# Shaping a minibinder against a Hint domain protein

A tyrosine in a surface loop is the most distinctive residue of this binding site, which also includes a phenylalanine and many small polar side chains. The target is a Hedgehog/Intein (Hint) domain-containing protein from Roseobacteraceae, possibly shown here as a single domain.

Target sequence: MAQFDFNDGGVVSNAASVLFNDTGVNFTISTVGNPGANQISYSPTIAPDGSFTLSDFGTLGAFTFDVAGTEPNQFFQGNGLQLEVGTVYSGNWNVTFVSVNGDNATNNITITNVTSNQTIDLGGTAKVFSEIRFTATTQGGLAIDSLNATLLCFLEGTMIATPNGAKAVEDLRAGDVVLTASGGTTTVEWLGEQPVATATTNPAKVNPIRIRAGALGDNIPARDLLVSPDHAIGIDGYLVNASALINGSTVSREGQMPGAGFTYFHVETGTHELLLAEGCPAETYVDFIGRDGFVNGAERTEAPAIAEMAAPRISAARHLPPQIRARLDDRAEALGLNTRAA

The binder is a 91-residue miniprotein that meets the site with two helices and the loop between them.

Starting design: SKKIPLTPEQLAELLNIAKLVFFRLLEFQDEFGVDQNDPDAKKLIEMFKSLDDVYQPMRNSGEASDDQLKEFTKKAEDFYKEIDKLSEKRR

Folding the sequences together gives this model.
Amino acid sequence: MAQFDFNDGGVVSNAASVLFNDTGVNFTISTVGNPGANQISYSPTIAPDGSFTLSDFGTLGAFTFDVAGTEPNQFFQGNGLQLEVGTVYSGNWNVTFVSVNGDNATNNITITNVTSNQTIDLGGTAKVFSEIRFTATTQGGLAIDSLNATLLCFLEGTMIATPNGAKAVEDLRAGDVVLTASGGTTTVEWLGEQPVATATTNPAKVNPIRIRAGALGDNIPARDLLVSPDHAIGIDGYLVNASALINGSTVSREGQMPGAGFTYFHVETGTHELLLAEGCPAETYVDFIGRDGFVNGAERTEAPAIAEMAAPRISAARHLPPQIRARLDDRAEALGLNTRAA
Amino acid sequence: SKKIPLTPEQLAELLNIAKLVFFRLLEFQDEFGVDQNDPDAKKLIEMFKSLDDVYQPMRNSGEASDDQLKEFTKKAEDFYKEIDKLSEKRR
């Protein structure tokens, strides 16, 4: 998971446009239409780790501020995308995630009348957005504290099935052939490496989900599987985010990560499909946002938008189909780890 | 209680005061590294919201009553008094 907390760069006050770098990603925050009437302020020192502030006190009417990557291929993947609203100083503010497939109400996602401290969580949408648009429907000020983008990552040491046997995820290279859950193969297009500093990150946002061996079926996964929270697992024709499988026993967020940190690896294959990680079908995807947050992000070349899998996505435990929930319970009992949730 | 039209100069002054209050609040938050979870910042944010609640109707209509103008001025004065006090205490 990439976290952009807007704490990189100098203080900017009363600007019509701001370019900044956060975690290796260059963003432009700009006004749309009338830059002299709308103001952008940025402070890296506002608690907890900085924020940017949008203000409109001048012109009557709707104003927009767009946050977009500075490169034409920098997009926001909707799955696991979270925006943390800071202070709503005044006014009514809408947040629109503008689709790459067309800027219109059918394709876009809009959250109206956001509130202070609100986390805007798009859940499990597979939509891809070119920008995040902030619209003041009445004049005021709005602070945004952070953007969290999901990178579909495996913990280092995770074994990926290949035609020549399982290979540790960190040993994959562009051009390597891996097995798919459909019985076919695909080619690794890029391997992203993202070190996580345990001392400076929120464990609730970054620590992996541990899916114990056998939690999903006989020898599935074959070993404990550790993935980022919004990484989807293929189950019974569904894409189920690992966090939606948490049951407090066989599936849980890992609480003990090394104090020195740990490393996630992101596998891009050029198609949206399922690999076999520890024998378990696990989602992979081409994700252009957050690549500058990888130590090797500059290696990746431009790639086209990818057609989404047709499978329905489940991003919350309350939406888990009863038969999948029953399987989790049966497996937990069989493994001697059954803990009844309240 | 009767609302009368504001001159362009009066509207510009109200705008300037509201903007200065807002930016002074941001400067406080920046100087002391605080957000809405800090009790002092929370108080100042609420005082700004209260000021803005008086400002926006006057700006949007282009009219103000004497009571609205007095209330706006007092809220701006109270804000500067409070933020100066809190700043001094923290330094």
């Amino acid at each position: 998971m990439a976290q952009f907390d807007f704490n990189d760069g100098g203080v900017v006050s009363n600007a019509a446009s701001v370019l900044f770098n956060d975690t290796g990603v260059n963003f432009t925050i700009s006004t749309v239409g009338n830059p002299g009437a709308n103001q952008i302020s940025y402070s890296p020192t506002i608690a907890p780790d900085g924020s940017f502030t949008l203000s409109d006190f001048g012109t009557l009417g709707a104003f927009t501020f767009d946050v977009a990557g500075t490169e034409p291929n920098q997009f926001f993947q909707g799955n696991g995308l979270q925006l943390e609203v800071g202070t709503v100083y005044s006014g009514n503010w809408n947040v629109t995630f503008v689709s790459v497939n067309g800027d219109n109400a059918t394709n876009n996602i809009t959250i109206t009348n956001v509130t202070s401290n609100q986390t805007i969580d798009l859940g499990g949408t597979a939509k891809v957005f070119s920008e995040i648009r902030f619209t003041a429907t009445t004049q005021g000020g709005l602070a945004i504290d952070s953007l969290n983008a999901t990178l579909l990552c495996f913990l280092e040491g995770t074994m990926i099935a290949t035609p020549n046997g399982a290979k540790a995820v960190e040993d994959l290279r562009a051009g390597d052939v891996v097995l798919t859950a459909s019985g076919g193969t695909t080619t690794v297009e890029w391997l992203g490496e993202q070190p996580v500093a345990t001392a400076t990150t929120n464990p609730a946002k970054v620590n992996p989900i541990r899916i114990r061996a056998g939690a999903l079926g006989d020898n599935i996964p074959a070993r404990d599987l550790l993935v980022s929270p919004d990484h989807a697992i293929g189950i019974d024709g569904y894409l189920v985010n690992a966090s939606a499988l948490i049951n407090g026993s066989t599936v849980s967020r890992e609480g003990q990560m090394p104090g020195a940190g740990f490393t996630y690896f992101h596998v891009e294959t050029g198609t949206h499909e399922l690999l076999l990680a520890e024998g378990c079908p696990a989602e992979t995807y081409v994700d252009f946002i957050g690549r500058d947050g990888f130590v090797n992000g500059a290696e990746r070349t431009e790639a086209p938008a990818i057609a989404e899998m047709a499978a329905p996505r489940i991003s919350a435990a309350r939406h888990l189909p009863p038969q999948i929930r029953a399987r989790l319970d049966d497996r937990a009992e069989a493994l001697g780890l059954n803990t009844r949730a309240a | 209680s009767k609302k009368i039209p504001l001159t362009p100069e009066q509207l510009a002054e109200l705008l300037n005061i509201a903007k200065l209050v807002f930016f002074r609040l941001l400067e406080f938050q920046d100087e002391f590294g605080v957000d809405q979870n800090d009790p002092d910042a929370k108080k100042l944010i609420e005082m700004f919201k209260s000021l803005d609640d008086v400002y926006q109707p006057m700006r949007n209509s282009g009219e103000a009553s004497d009571d609205q103008l007095k209330e706006f001025t007092k809220k701006a004065e109270d804000f500067y008094k409070e933020i100066d006090k809190l700043s001094e205490k923290r330094r």

All structures and binding effects here are computed estimates, untested by experiment. Each trial alters the working design, the best binder so far, and is compared with it. Replacements are always in the binder.

## Trial 1. Position 25

The replacement is leucine 25 to arginine. Leu25, in the first helix, rests against target Tyr89.

My guess from the model is that arginine weakens binding greatly, so the working design stands. The variant finds no reliable placement on the target. A charged group is probably a poor substitute for hydrocarbon against the aromatic ring.

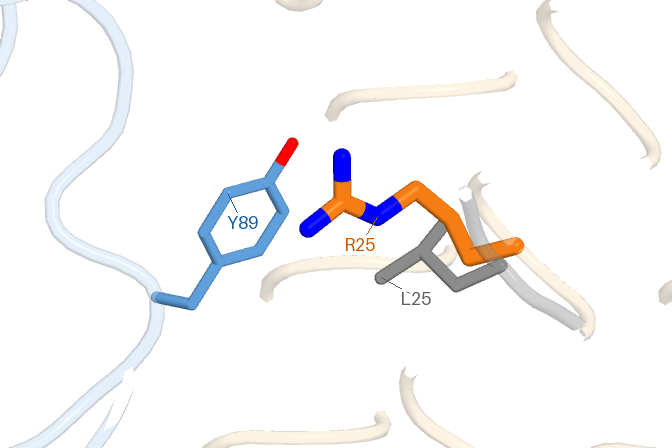
Leucine 25 to arginine near target Tyr89, overlaid on the earlier design's pose, with the old side chain gray, the new one orange and the target blue. Here and below, any dashes link polar atoms that lie close in one sampled model; the description keeps to bonds found in a majority of the models.

## Trial 2. Position 59

Arginine 59 to tyrosine alters the second helix. Arg59 hydrogen-bonds to the backbone of target Gly58 and lies along target Gly58, Thr59 and Leu60.

One would expect this variant to bind more tightly, and it becomes the working design. Tyr59 touches only target Gly58, while binder Asn60 gains a hydrogen bond to target Gln139. A flat ring may suit the glycine surface, though the contacts do not fully explain the gain.

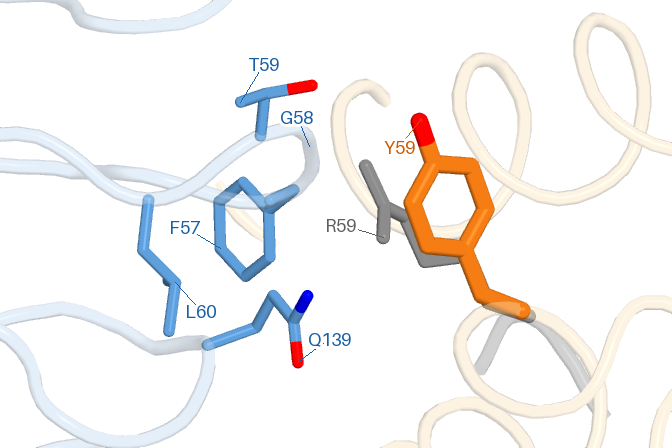
Arginine 59 to tyrosine, with target Phe57, Gly58, Thr59, Leu60 and Gln139.

## Trial 3. Position 25

Next comes leucine 25 to glutamine, at the same contact with target Tyr89.

The predicted outcome is a far looser binder, which is set aside. Gln25 still reaches the ring, but binder Gln29, Gln36 and Asp52 lose their packing against target Tyr89, Thr87 and Ser90, respectively. Since a neutral amide also fares badly, the position seems to need a nonpolar side chain.

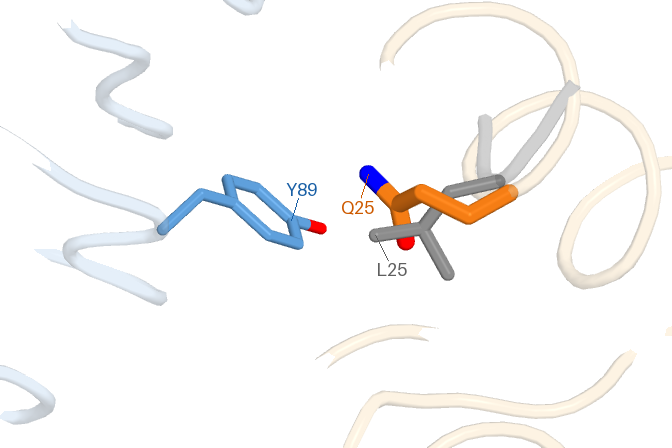
Leucine 25 to glutamine, with target Tyr89.

## Trial 4. Positions 22, 34 and 48

This trial combines phenylalanine 22 to serine, valine 34 to isoleucine and phenylalanine 48 to serine. From the first helix, Phe22 covers target Thr53, Ser55, Phe57, Tyr89 and Gly141. Val34, in the loop, grazes target Thr45, Ile46 and Ala47. Phe48, in the second helix, meets target Phe57, Tyr89 and Ser90.

So, against the working design, the variant is predicted to bind much more weakly and is dropped. The binder docks differently: Ser22 retains only target Phe57, Ile34 brushes target Thr87, and Ser48 hydrogen-bonds to target Gln139. Removing both rings probably hollows out the interface, but the individual effects cannot be separated.

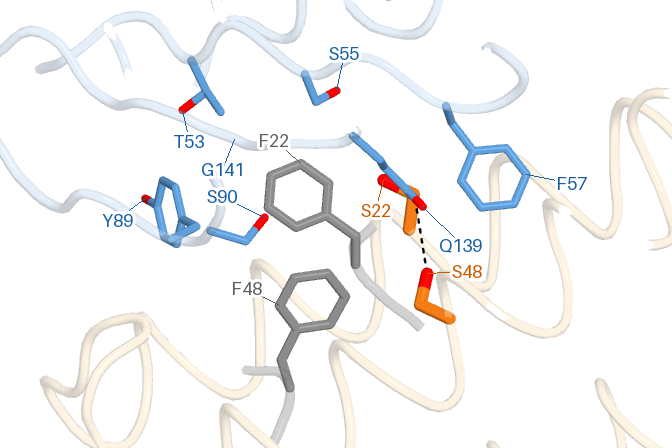
Phenylalanines 22 and 48 to serine, with target residues including Phe57, Tyr89 and Gln139.

## Trial 5. Positions 33, 36 and 45

The replacements are glycine 33 to aspartate, glutamine 36 to asparagine and isoleucine 45 to leucine. In the loop, Gly33 skims target Thr45 and Ala47, and Gln36 hydrogen-bonds to target Thr87 and Asn117. Ile45, in the second helix, contacts target Thr87 and Tyr89.

My modeling-based guess is that this set weakens binding, so it is not kept. Asp33 meets target Thr45, but Asn36 no longer reaches target Asn117, and Leu45 loses target Thr87. Other contacts come and go, with binder Phe48 leaving target Phe57. Altered reach and branching may loosen the fit, though no one replacement can be blamed.

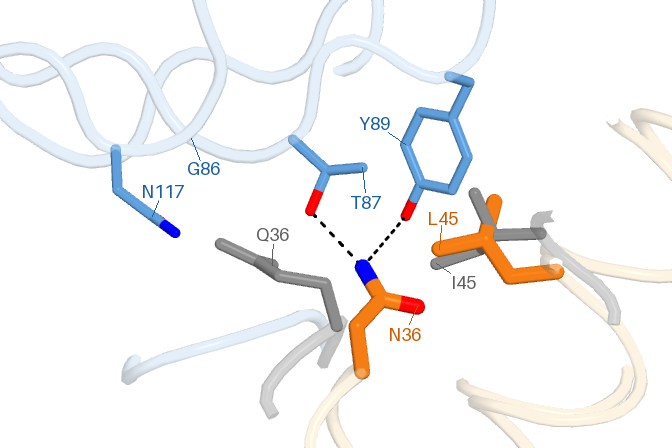
Glutamine 36 to asparagine and isoleucine 45 to leucine, with target Gly86, Thr87, Tyr89 and Asn117.

## Trial 6. Position 56

Glutamine 56 to serine shortens a side chain in the second helix. Gln56 leans on target Gln139 and hydrogen-bonds to its backbone.

One would expect the serine variant to bind more tightly, and it is carried forward. Ser56 makes only glancing contact with target Gln139, and binder Asp30 loses a backbone hydrogen bond to target Thr45. The contacts do not explain the improvement; perhaps a small side chain eases crowding.

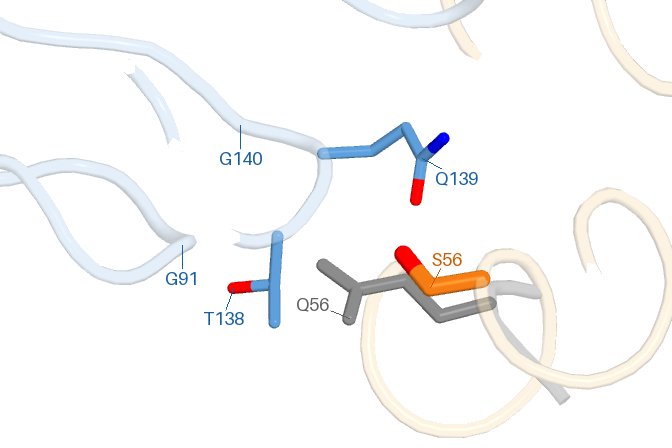
Glutamine 56 to serine, with target Gly91, Thr138, Gln139 and Gly140.

## Trial 7. Positions 22, 26 and 52

Here we take phenylalanine 22 to glutamate, leucine 26 to alanine and aspartate 52 to glutamine. Phe22 spans the patch between target Phe57 and Tyr89. Leu26, a turn further on, contacts target Thr53 and Tyr89. Asp52, in the second helix, hydrogen-bonds to target Ser90.

The calculation points to much looser binding, and the working design stays. In a changed pose, Glu22 hydrogen-bonds to target Ser55, Gln52 bonds to the backbone of target Phe57, and Ala26 keeps only target Tyr89. The new polar links probably cannot repay the lost nonpolar surface.

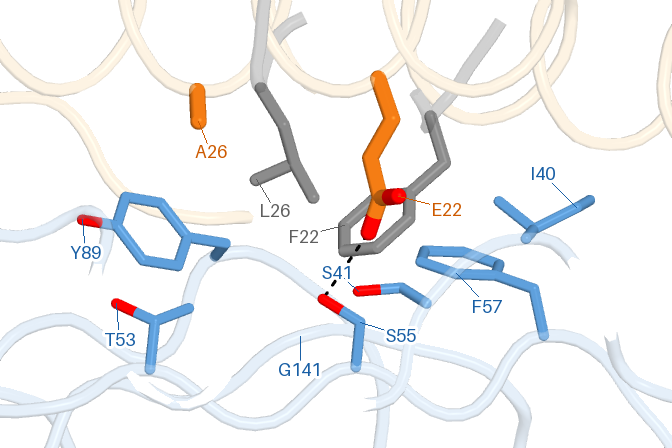
Phenylalanine 22 to glutamate and leucine 26 to alanine, with target residues including Thr53, Ser55, Phe57 and Tyr89.

## Trial 8. Positions 22, 25 and 30

Phenylalanine 22 to glutamine, leucine 25 to glutamate and aspartate 30 to glutamate all fall in the first helix. Phe22 and Leu25 both touch target Tyr89, while Asp30 hydrogen-bonds to target Ser43 and Thr45.

So, next to the working design, this variant is modeled as binding far more weakly and is discarded. No dependable docking emerges. The result fits the earlier trouble with polar residues at 22 and 25, without isolating any replacement.

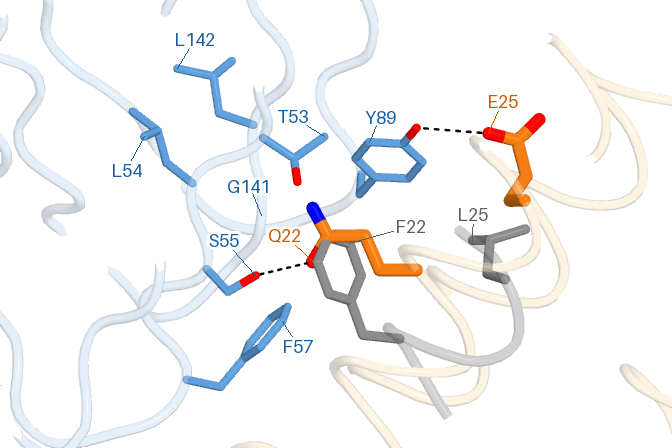
Phenylalanine 22 to glutamine and leucine 25 to glutamate, with target residues including Thr53, Phe57 and Tyr89.

## Trial 9. Position 55

Tyrosine 55 to phenylalanine removes a hydroxyl from the second helix. Tyr55 sits against target Phe57 and Gln139 and hydrogen-bonds to the backbone of the former.

My guess, going by the prediction, is that this weakens binding, so tyrosine stays. Phe55 preserves the packing but cannot make the hydrogen bond, which suggests that the hydroxyl helps anchor the helix.

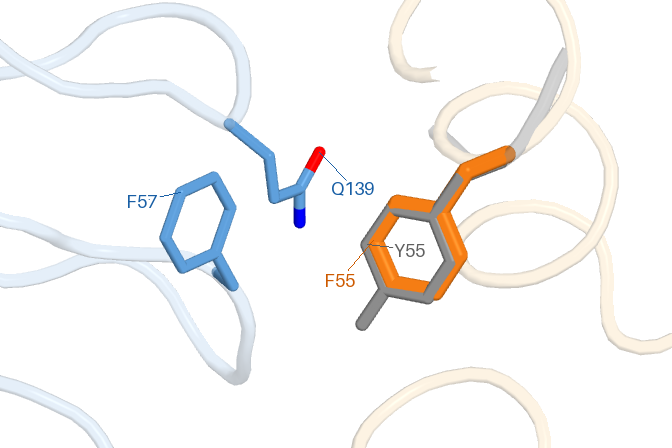
Tyrosine 55 to phenylalanine, with target Phe57 and Gln139.

## Trial 10. Position 52

Aspartate 52 to asparagine neutralizes a side chain that touches and hydrogen-bonds to target Ser90.

One would expect this variant to bind about as tightly, and the working design is unchanged. Asn52 still touches target Ser90 but bonds instead to the backbone of target Gln139, and binder Ser56 also gains a hydrogen bond to that glutamine. The negative charge appears dispensable.

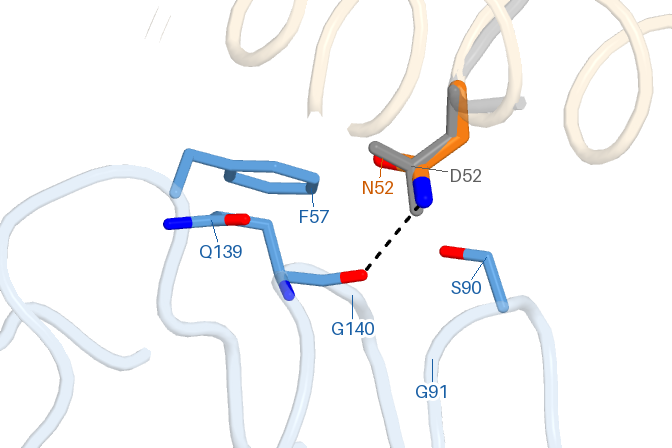
Aspartate 52 to asparagine, with target Phe57, Ser90, Gly91, Gln139 and Gly140.

## Trial 11. Positions 18, 30 and 52

This trial joins alanine 18 to isoleucine, aspartate 30 to glutamate and aspartate 52 to methionine. Ala18, in the first helix, has no persistent target contact. Asp30 hydrogen-bonds to target Ser43 and Thr45, and Asp52 to target Ser90.

The predicted outcome is a tighter binder, and all three replacements enter the working design. Ile18 reaches target Phe57, Met52 lies against target Phe57, Ser90 and Gln139, and Glu30 bonds only to target Thr45. Binder Ser56 gains a hydrogen bond to target Gln139. Fuller burial of the target's phenylalanine is a plausible cause, though the credit belongs to the set.

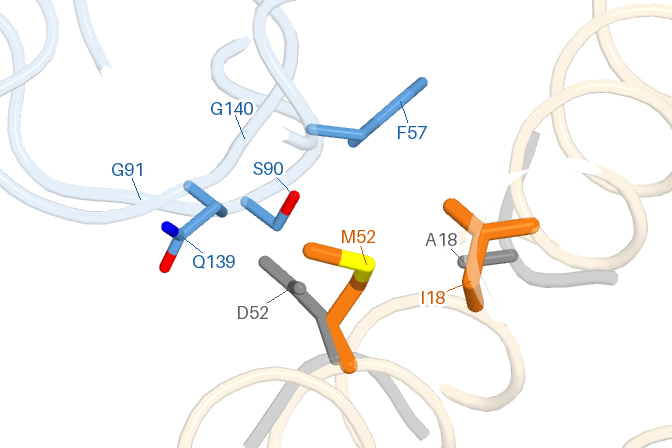
Aspartate 52 to methionine and alanine 18 to isoleucine, with target residues including Phe57, Ser90 and Gln139.

## Trial 12. Positions 26, 48 and 55

The replacements are leucine 26 to proline, phenylalanine 48 to tryptophan and tyrosine 55 to glutamine. Leu26 contacts target Thr53 and Tyr89, Phe48 meets target Phe57, Tyr89 and Ser90, and Tyr55 packs and hydrogen-bonds at target Phe57.

So, set beside the working design, the variant is expected to bind much more weakly and is left behind. Trp48 keeps the old contacts and adds a hydrogen bond to target Ser90, but Pro26 only grazes target Ile46 and Tyr89, and Gln55 scarcely reaches target Phe57. Proline may also distort the helix. Tryptophan cannot be judged separately here.

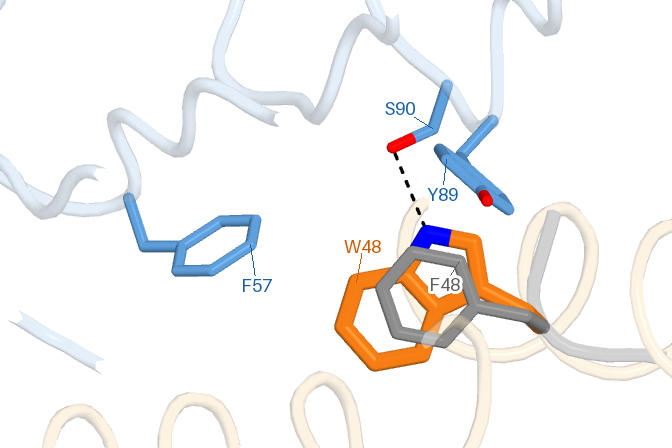
Phenylalanine 48 to tryptophan, with target Phe57, Tyr89 and Ser90.

## Trial 13. Position 30

Glutamate 30 to aspartate restores the starting residue. Glu30 touches and hydrogen-bonds to target Thr45.

My guess from the model is that binding is essentially unchanged, so glutamate stays. Asp30 holds target Thr45 and regains the bond to target Ser43. Either acid seems to serve, suggesting that the gain in trial 11 comes from position 18, position 52 or both.

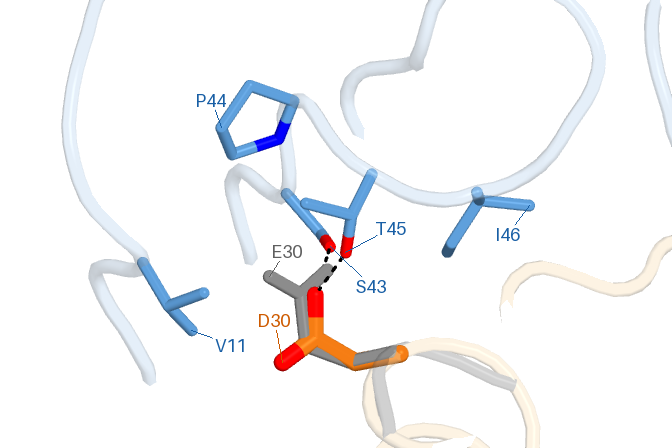
Glutamate 30 to aspartate, with target residues including Ser43, Thr45 and Ile46.

## Trial 14. Position 52

Methionine 52 to phenylalanine puts a ring in place of a flexible chain that contacts target Phe57, Ser90 and Gln139.

One would expect this variant to bind more weakly, and methionine is retained. Phe52 keeps those neighbors and adds target Gly140, while binder Gln36 gains packing against target Asn117. However, binder Lys19 and Phe22 lose target Gln39 and Gly141, respectively, and Glu30 loses its hydrogen bond to target Thr45. The rigid ring may nudge the first helix out of place.

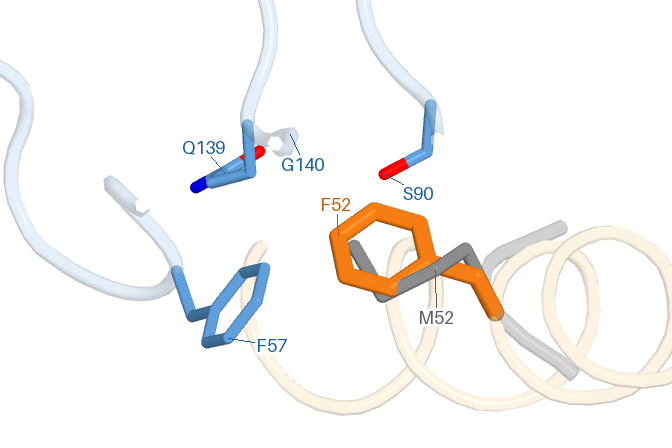
Methionine 52 to phenylalanine, with target Phe57, Ser90, Gln139 and Gly140.

## What the target asks of a binder

The best design comes from trial 11 and carries the new residues Ile18, Glu30, Met52, Ser56 and Tyr59. It is predicted to bind far better than the start, with a confidently modeled interface.

Final design: SKKIPLTPEQLAELLNIIKLVFFRLLEFQEEFGVDQNDPDAKKLIEMFKSLMDVYSPMYNSGEASDDQLKEFTKKAEDFYKEIDKLSEKRR

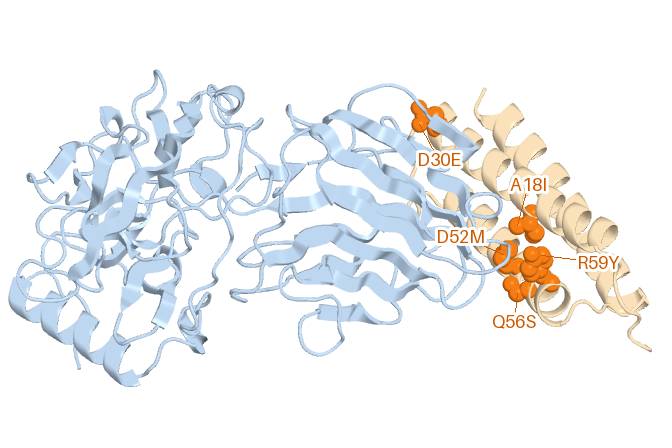
The final complex, with the target pale blue, the binder pale orange and side chains that differ from the start as orange spheres.

The predictions favor nonpolar cover for target Phe57 and Tyr89. Binder Phe22 and Phe48 bridge those rings, Leu25, Leu26 and Ile45 flank the tyrosine, and Leu15, Ile18 and Met52 surround the phenylalanine. Leucine at 25 has the most direct support; the evidence at 18, 22, 26, 45 and 48 comes from combined replacements.

Around this core, the models favor tyrosine with its hydroxyl at binder position 55, a small serine at 56 and tyrosine at 59. They accept either acid at 30, while the best design keeps Gln36 reaching target Thr87 and Asn117. They argue against polar or charged residues at 25, a rigid phenylalanine at 52, and combinations that shrink the nonpolar core, even when new hydrogen bonds form.